Interviewer: The target is a DUF433 domain-containing protein from Bacteroidota: MDIRDFISADKDTLSGQTVFKGTRVPVESMFDHLEAGIPLNEFLEDFPTVSKEQAIAVLEWANKTLNTKTLDAYYATVA

The starting binder is an antibody Fv: VH: QVQLVQSGAEVKKPGASVKVSCKAFGYVLTLFYIHWVRQAPGQGLEWVGWIHIKYGETNYAQKFQGRVTMTRDTSISTAYMELSRLRSDDTAVYYCARGPSLTSPLSIWGQGTMVTVSS VL: DIQMTQSPSSVSASVGDRVTIACRASESIEDFLNWYQQRPGKAPQLLIYAASRLQSGVPSRFSGSGSGTDFTLTINSLQPEDFATYYCQQGDSLPPTFGGGTKLEIK

Where do they meet?

Designer: H: and L: mark the heavy and light chains, numbered sequentially, and target residues have no prefix. The heavy chain covers the target's helical residues Glu28, Asp32, His33 and Ala36, along with Asp46 and Phe47. The light chain meets loops around Arg24 and Pro48 and reaches Lys11 and Asp12. Every structure here, and every gain, loss or tie, is computed rather than measured.

Interviewer: The first round puts arginine in place of H:Phe32. Tighter, looser or the same?

Designer: Far looser, by prediction. This CDR-H1 phenylalanine rests against Asp46 and Phe47, and with arginine no reliable complex emerges. Although Asp46 offers an opposite charge, the spot seems to prefer an aromatic ring. The start remains our template, the best design so far.

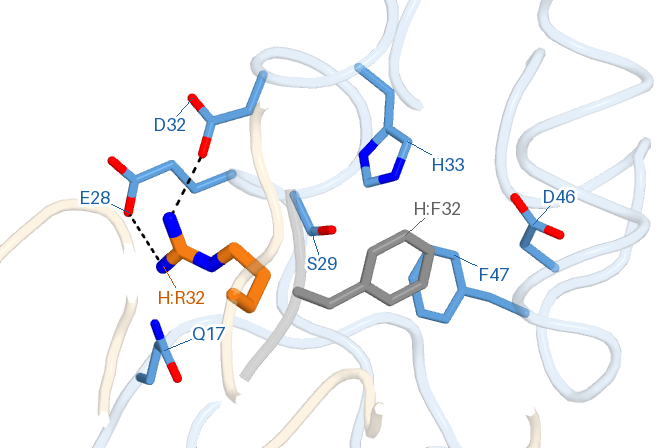
Arginine (orange) in place of H:Phe32 (gray), with target residues including His33, Asp46 and Phe47 in blue. Dashes in these pictures mark polar contacts in a single prediction; only those that persist from model to model count as bonds in the text.

Interviewer: How does tyrosine in place of H:Ser101 affect the bound state?

Designer: The modelled bound state is destabilised. The serine, in CDR-H3, sits against Arg24. The variant cannot be placed with confidence, so crowding by the larger ring is only an inference.

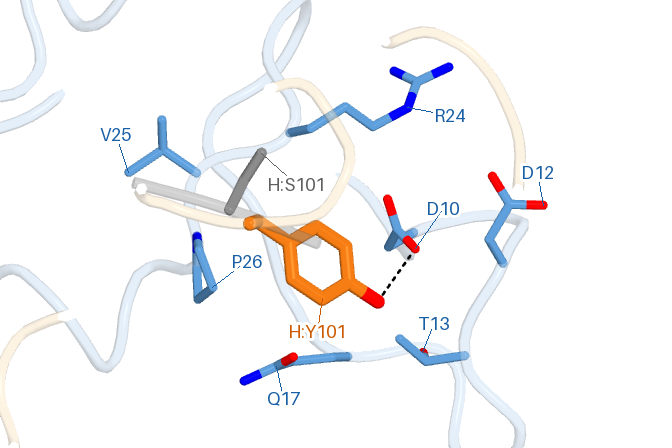
Tyrosine in place of H:Ser101, near Arg24, Val25 and Pro26.

Interviewer: What happens to predicted affinity with threonine in place of H:Phe32 and tyrosine in place of L:Phe32?

Designer: Predicted affinity falls sharply, and the binding geometry becomes uncertain. In the template, L:Phe32 of CDR-L1 lies across Gly22, Thr23 and Arg24. Losing the heavy-chain ring beside Phe47 could explain the fall by itself, so the tyrosine cannot be judged separately.

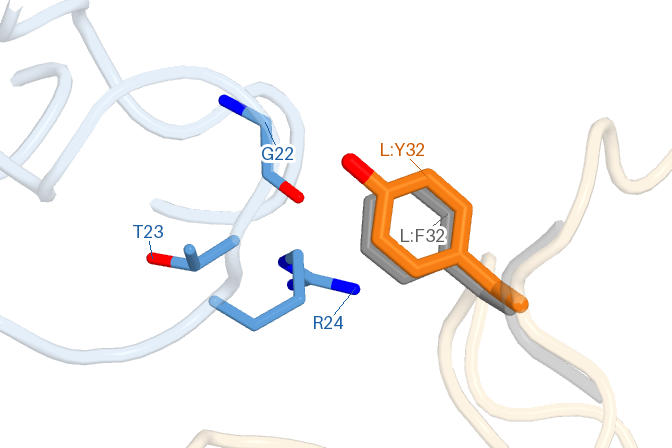
Tyrosine in place of L:Phe32, beside Gly22, Thr23 and Arg24.

Interviewer: Does binding improve or suffer with histidine in place of H:Arg98?

Designer: It suffers badly, the prediction says. This CDR-H3 arginine only grazes Asp46, yet the variant has no dependable pose. Histidine is shorter and mostly neutral, so it may give up a charge attraction or some support for the loop.

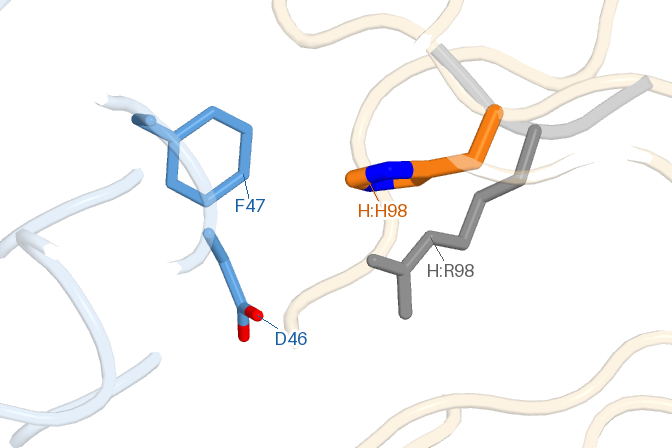
Histidine in place of H:Arg98, near Asp46 and Phe47.

Interviewer: Give a verdict on isoleucine in place of H:Val28 together with methionine in place of H:Leu102.

Designer: Far tighter, as computed, and this becomes the template. In CDR-H1, the valine has no consistent contact, while the longer isoleucine just reaches Ala36 and Ile38. In CDR-H3, the leucine brushes Asp10, Asp12, Thr13 and Arg24, while the flexible methionine settles on Thr13. Either change, or both, could supply the gain.

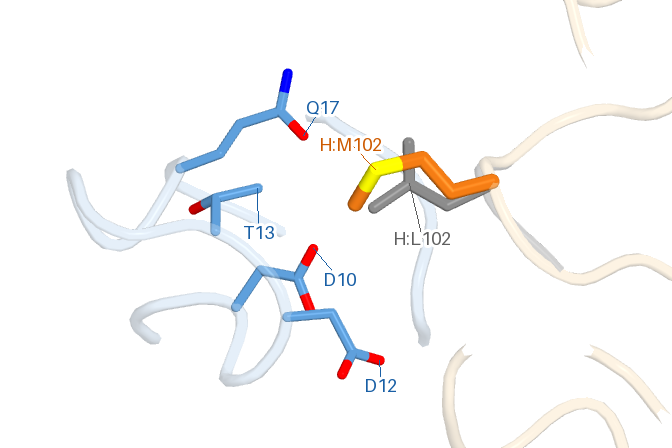
Methionine in place of H:Leu102, near Asp10, Asp12, Thr13 and Gln17.

Interviewer: What does glycine in place of H:Leu106 do to the bound state?

Designer: It is predicted to be stabilised, and the glycine joins the template. Neither residue at this CDR-H3 position holds a target contact, so contacts don't explain it. Glycine may let the loop adopt a more suitable shape.

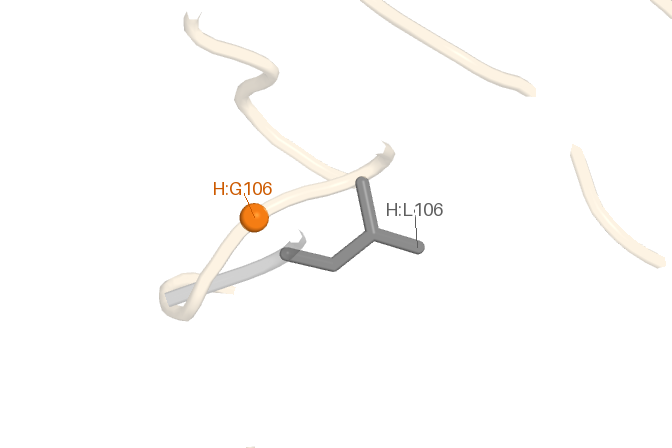
Glycine in place of H:Leu106, with no target residue close enough to draw.

Interviewer: Describe the predicted affinity with serine in place of H:Arg98 and alanine in place of L:Gly91.

Designer: Predicted affinity drops steeply, with no trustworthy pose. The arginine's light touch on Asp46 is at stake again, and L:Gly91 in CDR-L3 skims Arg24, where a methyl group might not fit. The histidine round makes the missing arginine a suspect, without clearing the alanine.

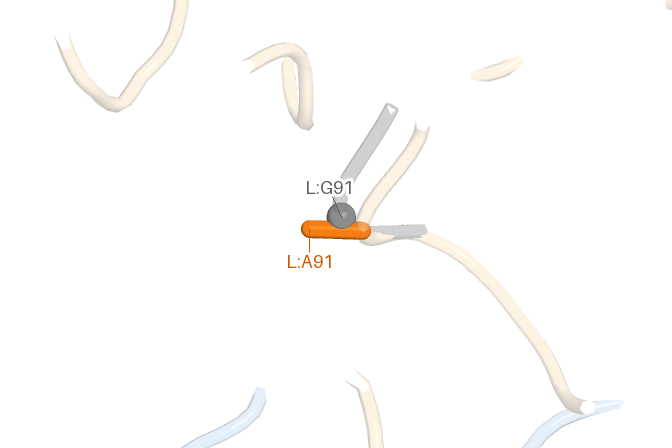
Alanine in place of L:Gly91, with no target residue within drawing range.

Interviewer: Better or worse with glutamine in place of H:Leu31 and asparagine in place of H:Lys54?

Designer: Binding is expected to be much worse. The CDR-H1 leucine covers Asp32, His33, Ala36 and Ile38, and glutamine loses the two nonpolar partners. The CDR-H2 lysine forms salt bridges with Asp32 and Glu35, while the short, neutral asparagine hardly reaches Asp32. Both losses plausibly matter. Contacts with Gln17 also go, and gains elsewhere, including a hydrogen bond from H:Tyr55 to Asp32, do not compensate.

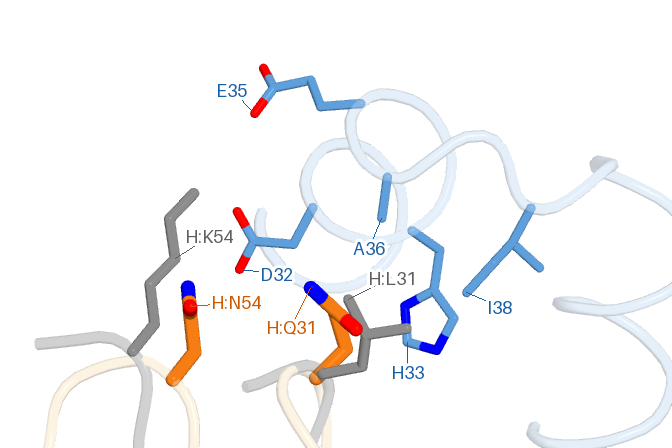
Glutamine in place of H:Leu31 and asparagine in place of H:Lys54, with Asp32, His33, Glu35, Ala36 and Ile38.

Interviewer: Threonine in place of H:Tyr33: tighter, looser or the same?

Designer: Looser, in the model. This CDR-H1 tyrosine hydrogen-bonds to Gln17 and leans on Pro26. Threonine does neither, presumably because it is too short. Salt bridges rearrange elsewhere, but the lost reach is the simplest reading.

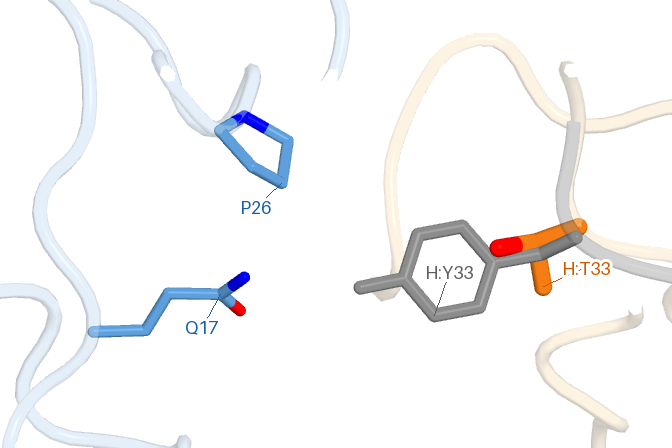
Threonine in place of H:Tyr33, with Gln17 and Pro26.

Interviewer: How does the bound state respond to serine in place of H:Pro100?

Designer: Its computed stability is about the same, so the template keeps proline. That CDR-H3 ring sits against Phe47, whereas serine only brushes Phe47 and Val25. H:Met102 gains a backbone hydrogen bond with Arg24 and H:Arg98 a salt bridge with Asp46, while hydrogen bonds to Gln17 and Thr13 disappear. These exchanges may cancel.

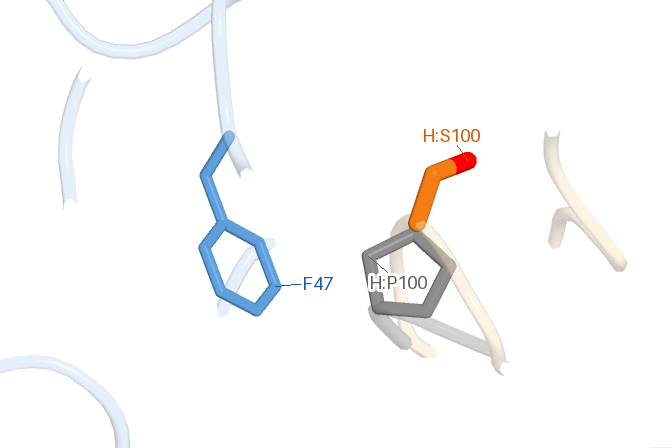
Serine in place of H:Pro100, beside Phe47.

Interviewer: Where does predicted affinity go with tyrosine in place of H:Arg98?

Designer: Predicted affinity falls a long way, and no convincing complex forms. Histidine, serine and tyrosine differ widely in size, yet every variant carrying one here fares badly. That suggests arginine's charge or structural role matters more than its marginal contact with Asp46 implies.

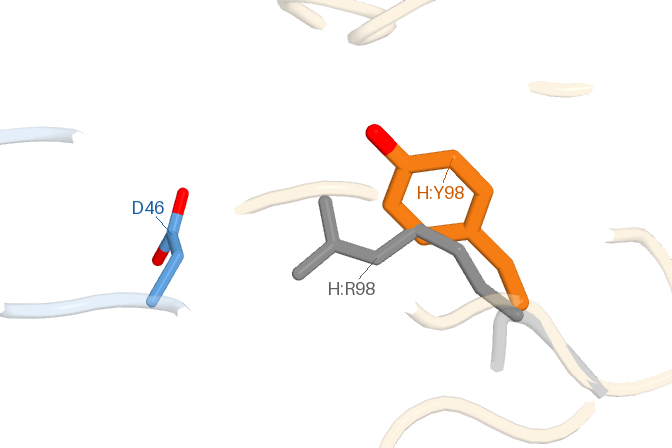
Tyrosine in place of H:Arg98, laid onto the earlier design's pose near Asp46.

Interviewer: With glutamate in place of H:Met102, does the hold on the target weaken or strengthen?

Designer: Most likely neither, going by the prediction. In the current template, methionine lies against Leu14 and Gln17. Glutamate keeps the Leu14 contact and hydrogen-bonds to Ser15, including its backbone. Those bonds may just repay the cost of taking a charge out of water. Methionine stays.

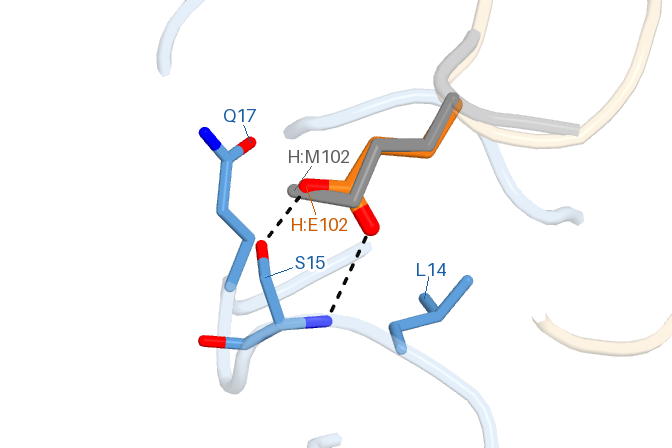
Glutamate in place of H:Met102, with Leu14, Ser15 and Gln17.

Interviewer: Your verdict on phenylalanine in place of H:Thr103?

Designer: Predicted to be far looser. The CDR-H3 threonine lightly touches Leu14 and Arg24. The ring makes fuller contact with Arg24, but H:Leu31 loses Ile38, H:Lys54 loses Glu35 and L:Ser93 loses Thr13. Added bulk here may push the wider interface out of register.

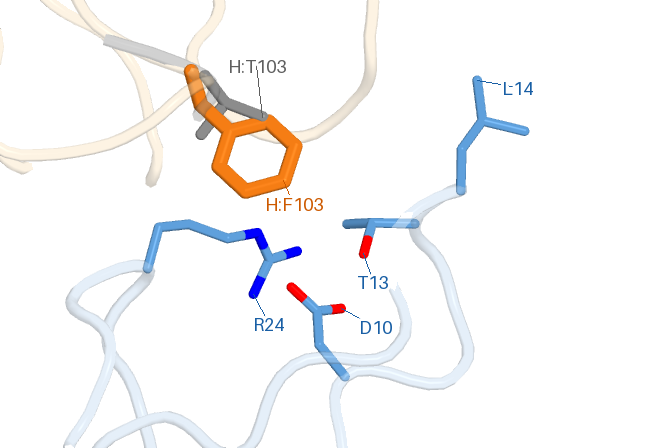
Phenylalanine in place of H:Thr103, near Asp10, Thr13, Leu14 and Arg24.

Interviewer: How would you characterise the bound state with proline in place of H:Ile53?

Designer: It is stabilised in the model, and this becomes the template. Neither residue at this CDR-H2 position engages the target. H:Tyr55 even loses its hold on Glu28, and H:Leu31 its contact with Ile38, so the contacts offer no explanation. Proline might stiffen the loop in a useful shape.

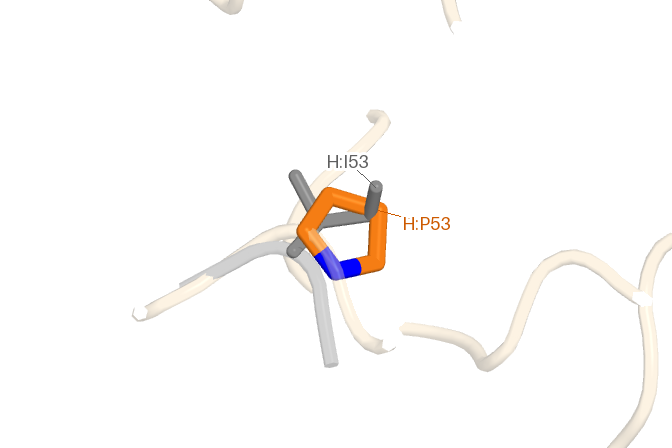
Proline in place of H:Ile53, with no target residue near enough to show.

Interviewer: Describe the effect on predicted affinity of asparagine in place of L:Asp31.

Designer: Predicted affinity holds steady, and the template stands. Neither side chain makes a lasting target contact from this CDR-L1 position, which fits the charge mattering little.

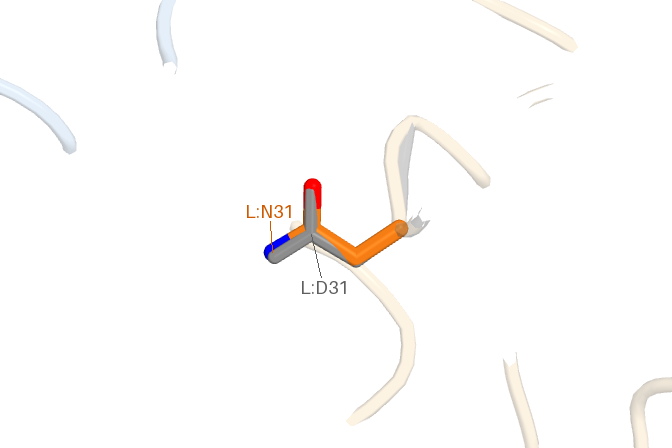
Asparagine in place of L:Asp31, with no target residue close enough to appear.

Interviewer: Is proline in place of H:Met102 better or worse?

Designer: Neither, as far as the prediction goes. Methionine now only grazes Gln17, while proline nestles against Leu14 and Pro26. The added packing brings no clear benefit, suggesting a tolerant position, and the change is not kept.

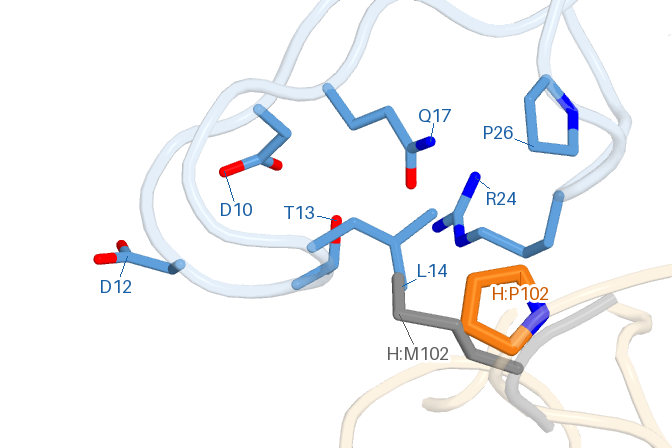
Proline in place of H:Met102, with neighbours including Leu14, Gln17 and Pro26.

Interviewer: Tighter, looser or the same with leucine in place of H:Ile28?

Designer: About the same, by computation, so isoleucine stays. Both just reach Ala36, and this peripheral contact seems indifferent to where the side chain branches.

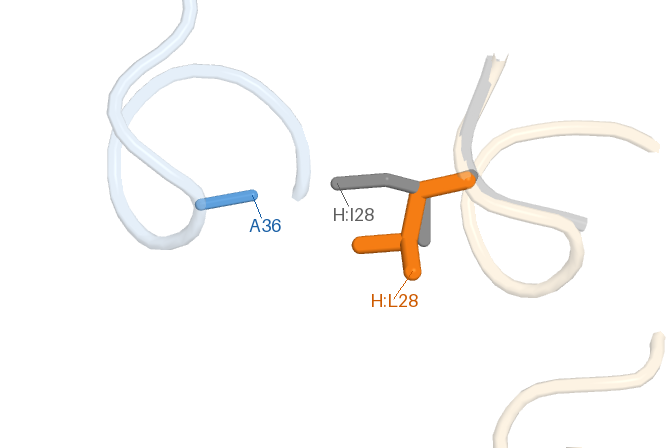
Leucine in place of H:Ile28, beside Ala36.

Interviewer: What is the impact on the bound state of methionine in place of L:Arg53?

Designer: Its predicted stability is essentially unaltered, and the arginine is retained. This CDR-L2 residue hydrogen-bonds to the backbone of Pro48, while methionine finds no regular partner. The bond apparently adds little, perhaps because water can replace it.

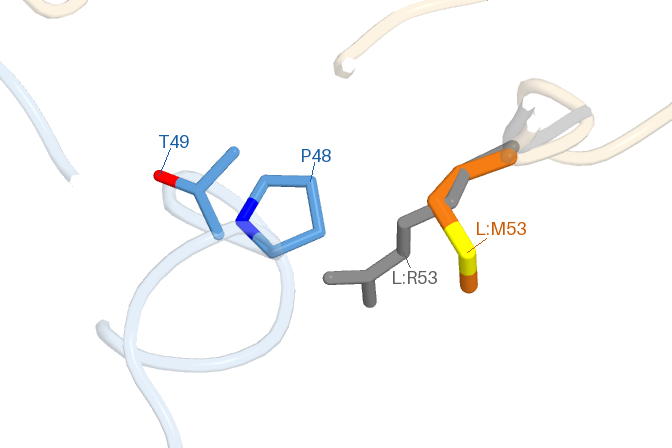
Methionine in place of L:Arg53, near Pro48 and Thr49.

Interviewer: Which design ranks highest overall?

Designer: The one with isoleucine in place of H:Val28, proline in place of H:Ile53, methionine in place of H:Leu102 and glycine in place of H:Leu106. It is predicted to bind far better than the start, with a confidently modelled interface.

Its sequences are: VH: QVQLVQSGAEVKKPGASVKVSCKAFGYILTLFYIHWVRQAPGQGLEWVGWIHPKYGETNYAQKFQGRVTMTRDTSISTAYMELSRLRSDDTAVYYCARGPSMTSPGSIWGQGTMVTVSS VL: DIQMTQSPSSVSASVGDRVTIACRASESIEDFLNWYQQRPGKAPQLLIYAASRLQSGVPSRFSGSGSGTDFTLTINSLQPEDFATYYCQQGDSLPPTFGGGTKLEIK

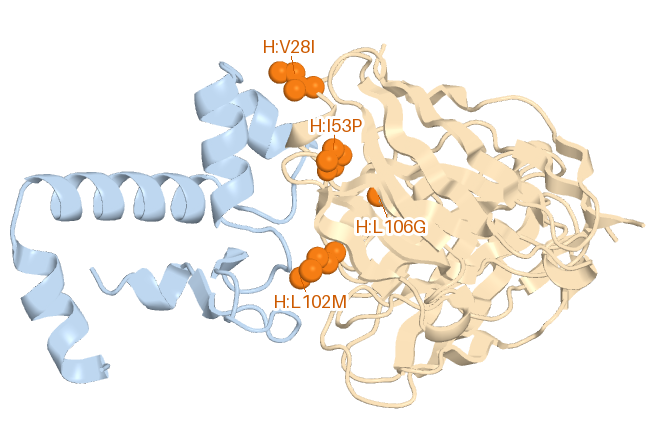
The whole final complex, with the target pale blue, the binder pale orange and side chains that differ from the start as orange spheres.

Interviewer: What does this target want from a binder?

Designer: The predictions favor an aromatic ring at H:Phe32 against His33, Asp46 and Phe47, a long aromatic at H:Tyr33 reaching Pro26, and H:Arg98 near Asp46. They also favor nonpolar H:Leu31 by Ala36 and positive H:Lys54 by Asp32, though those two are tested only together. On the light chain, L:Phe32 and acidic L:Asp92 hold Arg24, and L:Tyr49 covers Pro48 and Thr49, but no round isolates their worth.

Away from the contacts, the predictions prefer H:Pro53 and H:Gly106, possibly for loop shape. H:Ile28 and H:Met102 help as a pair, with leucine serving about as well at the first and glutamate or proline at the second. The predictions argue against large rings in place of H:Ser101 or H:Thr103, beside Arg24, and against replacing H:Arg98 merely because its contact looks slight.